# Side-chain changes in a nanobody against a bacterial Aha1-like protein

The target is a bacterial Activator of Hsp90 ATPase homologue 1/2-like C-terminal domain-containing protein.

Target sequence: MAIEFVVSVLIPASPQEIYTAWLSSEGHSQMTGGLATVSAEVGGEFDAWDGYIRGRNLELDYGKRIVQSWRTVEFEEDEADSRIEITLESYGDQTKLYLKHTGLPPHGGQYEQGWVDNYFEPMREYFGGLKTHNLG

Starting nanobody, numbered sequentially along the chain: DVQLVESGGGLVQAGGSLRLSCAASGFTFSNYAMYWGRQAPGKGREWVSGIKGDGSPTAYASSVKGRFTISRDNAKNTLYLQMNNLKPEDTALYYCARLDFIGGILYAYWGQGTQVTVSS

Folding the sequences together gives this model.
């Protein structure tokens, strides 16, 4: 049985800033604190957190939508990649980010909290803390 | 037992330089990406730089890029941070870290840190 969930967060940045950071090796590394290598092109590959996460860009709509295949080193060889779909909606001077994660293997429920702890919280700090710790 | 011991901090005037070291033990150092972070008084922890196990690639926070250089000597199990053109806002406790994901949970190993104080 495939696992799926939706998580969301309000980020103090524009949709374009978030999109650009997500699809940049430097930006992705800076906003999470984990080393990432990211192509910004459809069909291009990415890895995050020093190779813990890997995947490929499936669909890209600048400033609006990012769809990627997604797996970790804990996926078995015969388990297919999962899929993430990020949607970015303007909300005043901030952005409502929705992340839908589908096609996860049966043990994939563990990643739901990981999105909050290791992406959303650091991203809120990164984009919100320009005057105090990062001048992105 | 993972151990990380930072050294090389001190008091320096703005525009000056310092080189921090982090001695690592208890694991195969060359197999792990390593990171520098810092924490100013009363503030949250800030990521500064990272380096992959074989020394490349590297990445830097925008606030330090062009001024700080991360490096490692795998034969000596030592991580370095060369800090040039220091500014008062660089004042912080600097620590090195090893980060691991296990089962989707981030585990961090870091030392006690070394204090850097930059006077204006």
């Amino acid at each position: 049985m495939a696992i799926e969930f939706v998580v969301s967060v309000l980020i103090p940045a524009s949709p374009q800033e978030i999109y650009t950071a997500w699809l940049s090796s430097e930006g992705h590394s800076q906003m999470t604190g984990g080393l990432a290598t990211v192509s910004a092109e459809v069909g291009g590959e990415f890895d995050a957190w020093d190779g813990y996460i890997r995947g490929r860009n499936l669909e890209l709509d600048y400033g609006k939508r990012i769809v990627q295949s997604w797996r970790t080193v804990e996926f078995e060889e015969d388990e297919a990649d999962s899929r993430i779909e990020i949607t970015l909606e303007s909300y005043g001077d901030q952005t409502k980010l929705y992340l839908k994660h589908t096609g996860l293997p049966p043990h994939g429920g563990q990643y739901e909290q990981g999105w909050v702890d290791n992406y959303f919280e650091p991203m809120r700090e990164y984009f919100g803390g320009l005057k105090t710790h990062n001048l992105g | 037992d993972v151990q990380l011991v930072e050294s090389g901090g001190g008091l320096v005037q703005a525009g000056g330089s310092l080189r921090l070291s982090c001695a690592a033990s208890g694991f195969t150092f060359s197999n792990y990406a390593m990171y520098w972070g810092r924490q100013a008084p009363g503030k949250g922890r800030e990521w500064v730089s990272g380096i992959k196990g074989d020394g490349s690639p590297t990445a830097y926070a925008s606030s330090v890029k062009g001024r700080f250089t991360i490096s490692r000597d795998n034969a000596k199990n030592t991580l370095y941070l060369q800090m040039n053109n220091l500014k008062p806002e660089d004042t912080a406790l600097y620590y090195c870290a090893r980060l691991d994901f296990i089962g989707g949970i981030l585990y961090a190993y870091w030392g006690q840190g070394t204090q850097v104080t930059v006077s204006s």

All structures and effects described here are computed predictions, and none has been measured.

## 1. L99->Y + G104->A

Predicted affinity rises over the starting design with these CDR3 mutations, and the variant becomes the running best. Binder L99 only grazes target G33 and W49, whereas tyrosine rests against the W49 ring.

Binder G104 has a backbone hydrogen bond to target Y52. With alanine there, the neighboring G103 takes over that bond, while A104 packs against target Q110 and Y111 and hydrogen-bonds through its backbone to Q110 and N118. A methyl group may help seat the loop against this helical surface, but the mutations arrive together, so neither can take the credit alone.

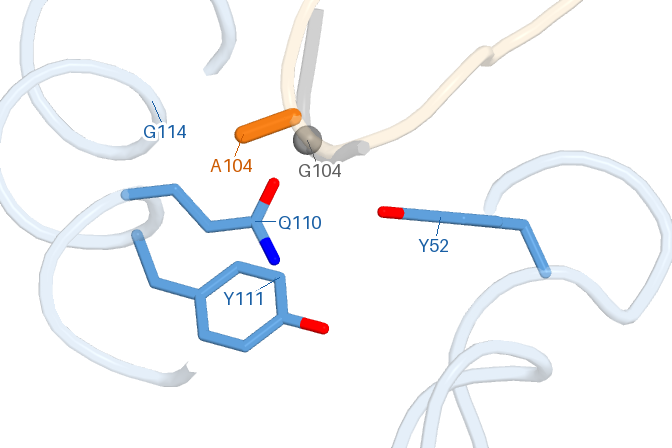
G104->A near target Y52, Q110, Y111 and G114, with the old side chain in gray, the new one in orange and target residues in blue. The close-ups each come from a single predicted structure, whose polar contacts are dashed; only those that persist from model to model count as bonds in the text.

## 2. P57->K

This CDR2 variant ranks higher than the running best and replaces it. Proline and lysine both make only glancing contact with target L35 and T37, and binder K52 stops packing against target D50, so the contacts do not explain the gain. Lysine frees the backbone from proline's ring and adds positive charge to a loop facing target D47 and D50, either of which might help.

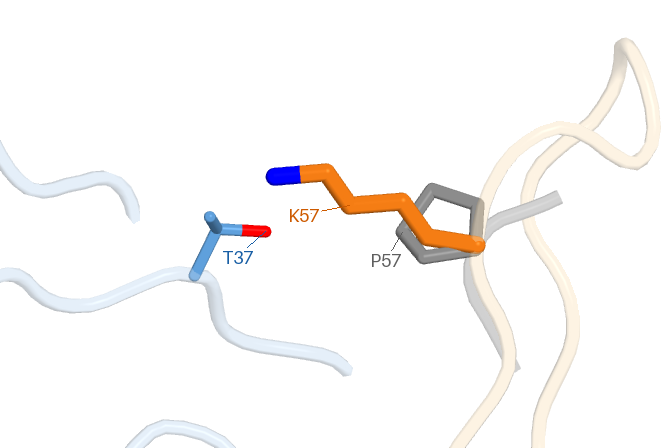
P57->K beside target T37.

## 3. K52->R

Computed binding is essentially unchanged by this CDR2 mutation, and the running best keeps K52. The lysine lies against target L35 and forms a salt bridge with D50. Arginine gives up the L35 packing, hydrogen-bonds to target T37 and bridges to both D47 and D50. Elsewhere, binder K65 gains packing against target E26.

Arginine's broad charged group can reach more partners, but polar contacts come at the cost of shedding water, which may cancel their benefit here.

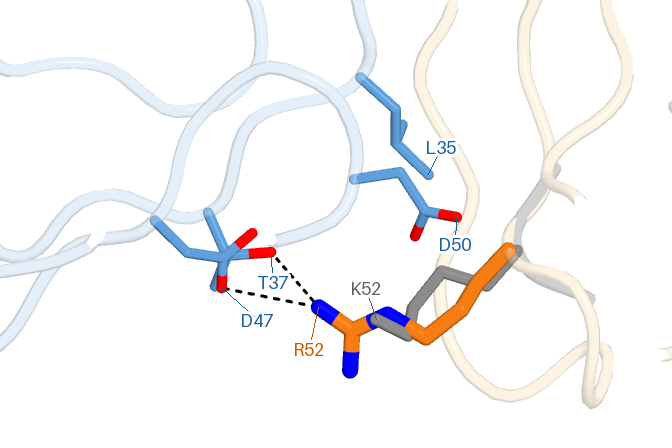
K52->R with target L35, T37, D47 and D50.

## 4. A33->Y + A104->N

Predicted binding is far weaker, and both mutations are dropped. In the running best, A33 in CDR1 sits against target D50, while A104 in CDR3 fits against target Q110 and Y111 with its backbone bonded to Q110 and N118.

The variant cannot be placed reliably on the target, so its contacts are unknown. Both mutations enlarge a small residue that already touches the target, making crowding a plausible cause at either site.

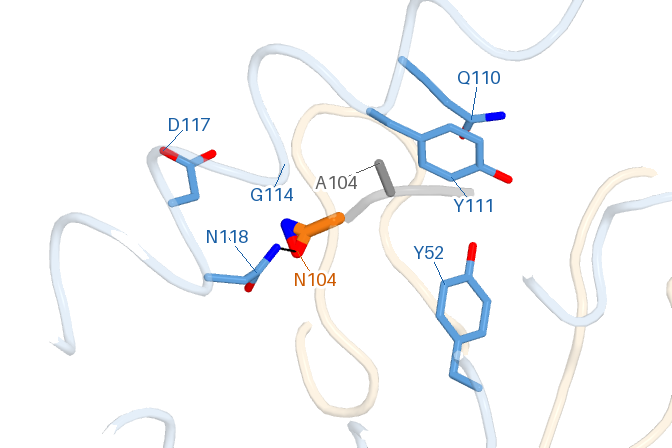
A104->N among target Y52, Q110, Y111, G114, D117 and N118.

## 5. Y99->F

The variant ranks about level with the running best, which stays as it is. Phenylalanine is tyrosine without the hydroxyl, and either ring at this CDR3 position lies against target W49. The hydroxyl therefore seems to add little, suggesting that the contact relies on nonpolar surface.

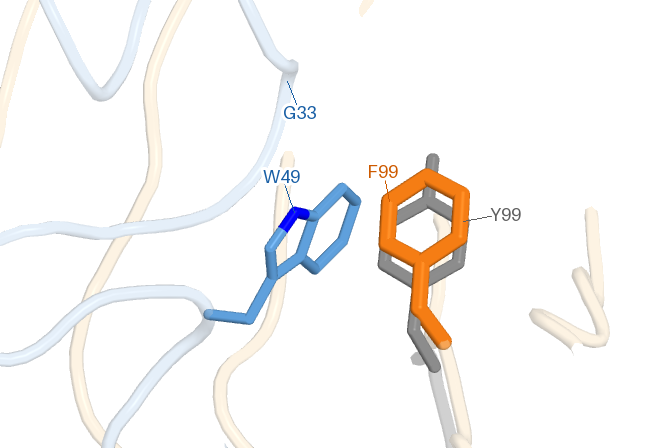
Y99->F next to target G33 and W49.

## 6. Y32->L + Y107->R

Computed binding goes down, so the pair is not kept. Neither binder tyrosine, Y32 in CDR1 or Y107 in CDR3, has a lasting contact with the target. After mutation, L32 just brushes target D50 and R107 still has no steady partner.

Other contacts shift: binder K65 gains packing against target E26, while binder F101 loses its packing against target N118. One or both tyrosines may support the shape of the binding loops, which would let them matter from outside the interface.

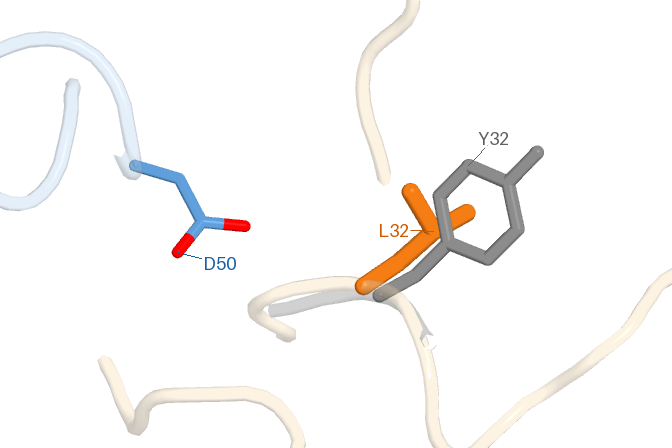
Y32->L near target D50.

## 7. G50->R + Y99->T

Predicted affinity falls sharply, and the running best stands. Before mutation, binder G50 in CDR2 lightly touches target L35, and binder Y99 leans on target W49. The variant yields no trustworthy bound arrangement.

Arginine puts a long, charged side chain where there was none, and threonine offers the tryptophan less nonpolar surface. Crowding, lost packing or both could be responsible.

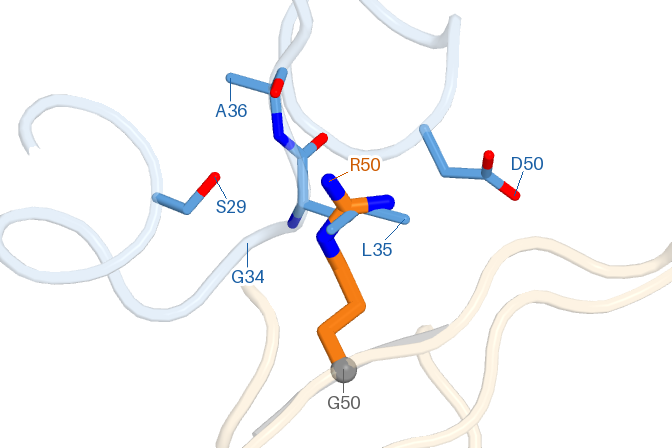
G50->R, laid onto the earlier design's pose, with target S29, G34, L35, A36 and D50.

## 8. Y35->L + F101->Y

This pair ranks far lower than the running best and is set aside. Binder Y35 in CDR1 covers target G34 and L35 and hydrogen-bonds to the L35 backbone. Binder F101 in CDR3 nestles against target W49, Y52 and N118.

The modelled complex is too uncertain to show what replaces those contacts. Leucine cannot supply tyrosine's side-chain hydrogen bond, and a new hydroxyl at binder position 101 may fit poorly among the target's rings. Their separate effects remain unknown.

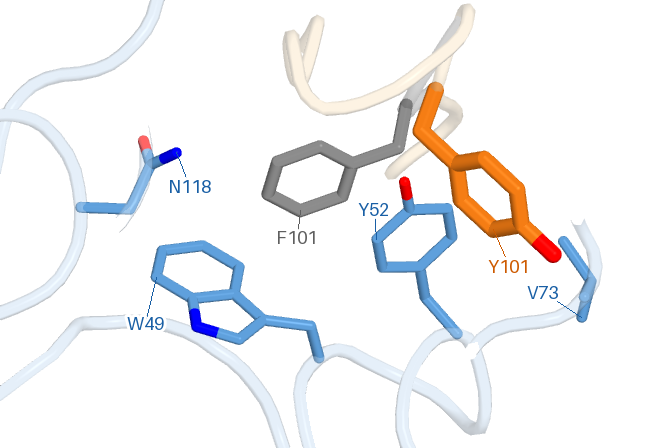
F101->Y with target W49, Y52, V73 and N118.

## 9. K52->S + Y99->L

Predicted binding is stronger, and both mutations are carried forward alongside K57 and A104. Binder K52 packs against target L35 and pairs with D50, whereas the short serine only skims them. Binder position 99 returns to its starting leucine, which now packs against target W49 as the tyrosine does.

Meanwhile, binder K57 forms a salt bridge with target D47, and binder K65 settles against target E26. Shortening residue 52 may give K57 better access to the acidic patch, although this variant does not isolate that effect. Giving up a salt bridge need not hurt when neighboring contacts can rearrange.

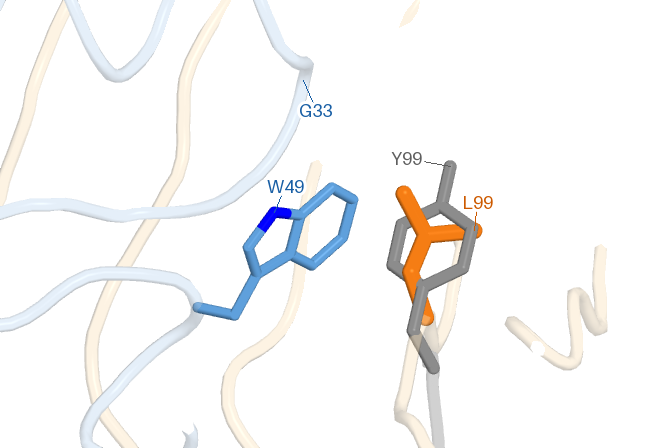
Y99->L beside target G33 and W49.

## 10. L106->I

With this CDR3 mutation, predicted affinity falls, so L106 stays. Isoleucine keeps leucine's contact with target W49 and adds packing against N118. However, the backbone hydrogen bonds from binder G103 to target Y52 and from binder A104 to target Q110 disappear.

Isoleucine branches closer to the backbone than leucine and may nudge the loop into a poorer fit. The lost bonds could be signs of that shift as much as causes of the decline.

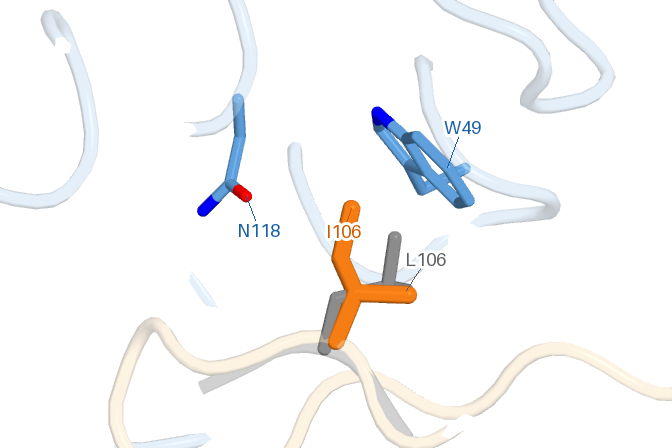
L106->I near target W49 and N118.

## 11. Y35->V + T58->E

Computed binding goes down steeply, and neither mutation is retained. Binder V35 barely reaches target G33, losing the tyrosine's packing against target G34 and L35 and its hydrogen bond to the L35 backbone. Binder W47, in the framework, also loses its hydrogen bond to the backbone of target G33.

In CDR2, T58 has marginal contact with target L35, and E58 has equally light contact with target L35 and E26. Losing the tyrosine is a likely cause, but repulsion between the glutamates could contribute.

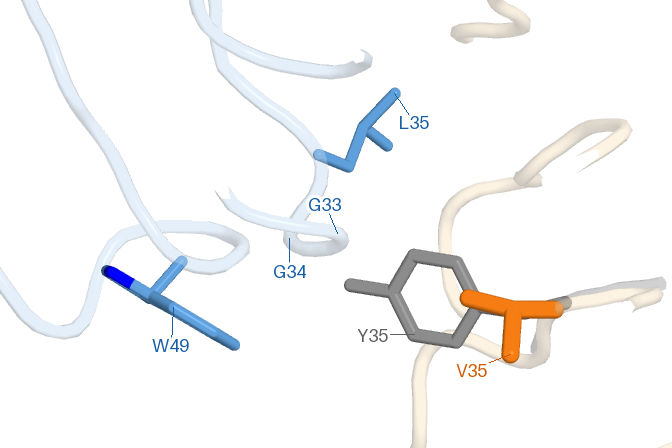
Y35->V with target G33, G34, L35 and W49.

## 12. A33->Y + G103->D

The variant ranks much lower, leaving the running best in place. It alters binder A33, which touches target D50, and binder G103, whose backbone hydrogen-bonds to target Y52 and E74. No dependable pose emerges for the new residues.

Aspartate would restrict a flexible backbone and bring negative charge near target E74. A33->Y also appears in variant 4, which strengthens the suspicion that it is too bulky, though neither variant tests it alone.

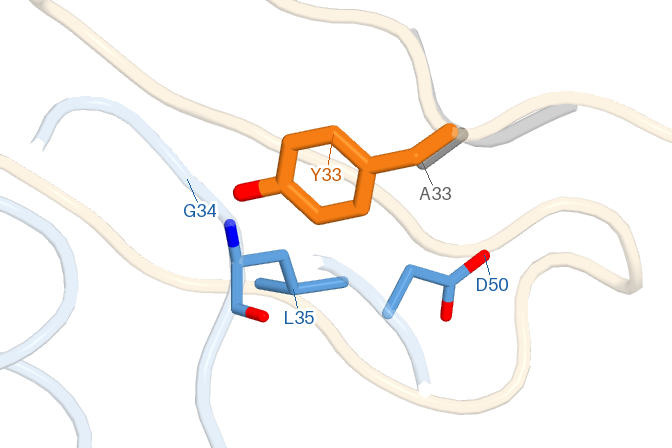
A33->Y, superimposed on the earlier design's pose, with target G34, L35 and D50.

## 13. Y35->I + G50->W

Predicted binding is much weaker, and the pair is discarded. Binder Y35 and G50 both face target L35, the tyrosine with packing and a hydrogen bond, the glycine with only a light touch. The variant's placement is too uncertain to assign contacts.

Isoleucine lacks the tyrosine's ring and hydroxyl, and tryptophan probably needs more room than glycine leaves. This agrees with the other large losses involving binder positions 35 and 50, all of which come from paired mutations.

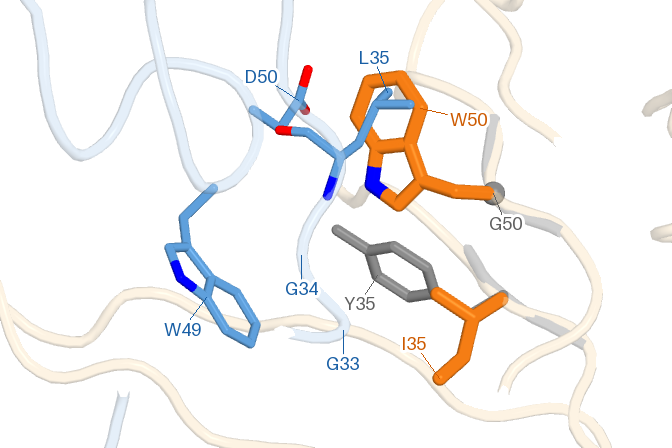
Y35->I + G50->W, laid onto the earlier design's pose, with target G33, G34, L35, W49 and D50.

## 14. L99->V

Predicted affinity holds roughly steady, and the running best keeps L99. Valine packs against target W49, as leucine does. Binder L106 gains contact with target N118, while binder A104 loses its backbone hydrogen bonds to target Q110 and N118.

Either the new packing compensates or those bonds contribute little. Together with variant 5, this suggests that position 99 accepts hydrophobic side chains of several shapes.

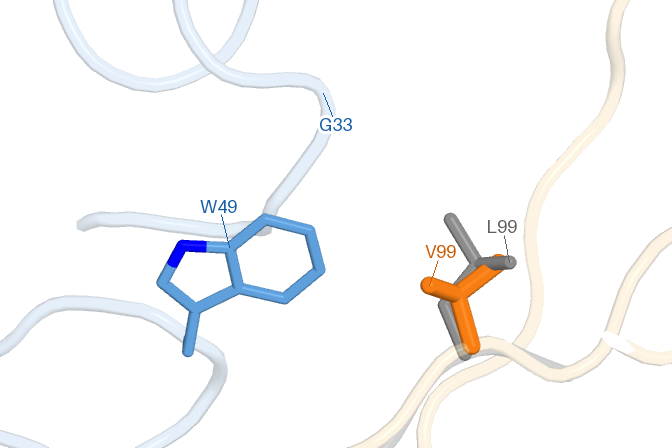
L99->V next to target G33 and W49.

## 15. K57->L

Computed binding goes down, so K57 is retained. The lysine forms a salt bridge with target D47, whereas leucine merely grazes target L35 and T37. The binder framework also shifts around target Q30: Y60 gains a backbone hydrogen bond to it, while A61 loses its packing and S62 its backbone bond.

Lysine outranks both proline and leucine here in single-mutation comparisons, which suggests that its positive charge suits this acidic part of the target.

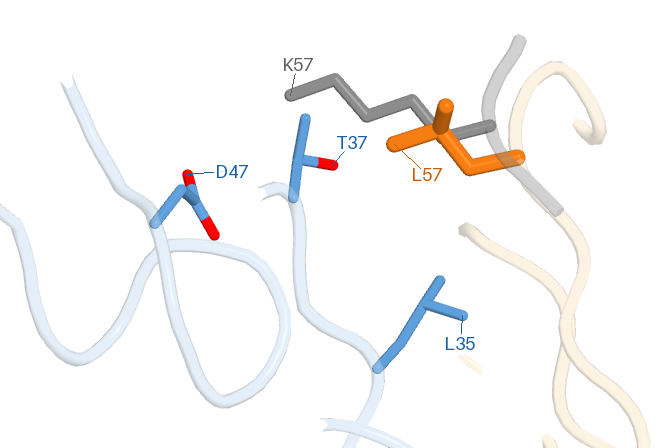
K57->L with target L35, T37 and D47.

## The final design and what the predictions favor

The best design overall is variant 9, which ranks far higher than the start and has a confidently predicted interface. Its net mutations are K52->S + P57->K + G104->A.

Final sequence: DVQLVESGGGLVQAGGSLRLSCAASGFTFSNYAMYWGRQAPGKGREWVSGISGDGSKTAYASSVKGRFTISRDNAKNTLYLQMNNLKPEDTALYYCARLDFIGAILYAYWGQGTQVTVSS

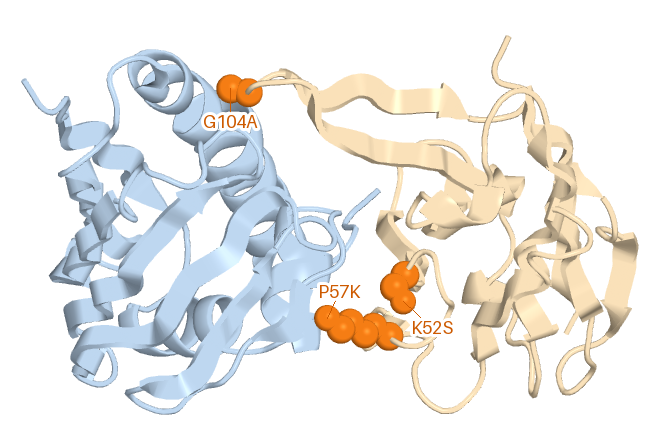
The whole final complex, with the target in pale blue, the binder in pale orange and side chains that differ from the start as orange spheres.

The predictions favor a hydrophobic CDR3 surface around target W49, supplied by binder L99, F101 and L106. Position 99 is tolerant, with valine matching leucine and phenylalanine matching tyrosine, whereas position 106 prefers leucine to isoleucine. Small residues suit the intervening stretch. Binder G103 offers its backbone to target Y52 and E74, and binder A104 fits against target Q110 and Y111 while hydrogen-bonding to Q110 and N118.

Along the target loop from G33 to L35, the favored binder residues are Y35 and W47, aromatics that both pack and hydrogen-bond to the backbone. Binder framework residues Y60, A61, S62 and K65 extend the interface over target E26 and Q30, with K65 supplying a complementary charge. At the acidic patch of target D47 and D50, the best-ranked arrangement is lysine at binder position 57 with small residues at 33 and 52.

The predictions argue against bulk at binder positions 33 and 50, aliphatic replacements for Y35, and larger polar residues at 103 and 104. They also give reason for caution with Y99->T, F101->Y, T58->E and replacing Y32 and Y107. These warnings all come from paired mutations, so the individual culprits remain uncertain. Overall, the favored binder keeps its aromatic contacts, stays small where the surfaces meet closely, and places a positive charge within reach of target D47.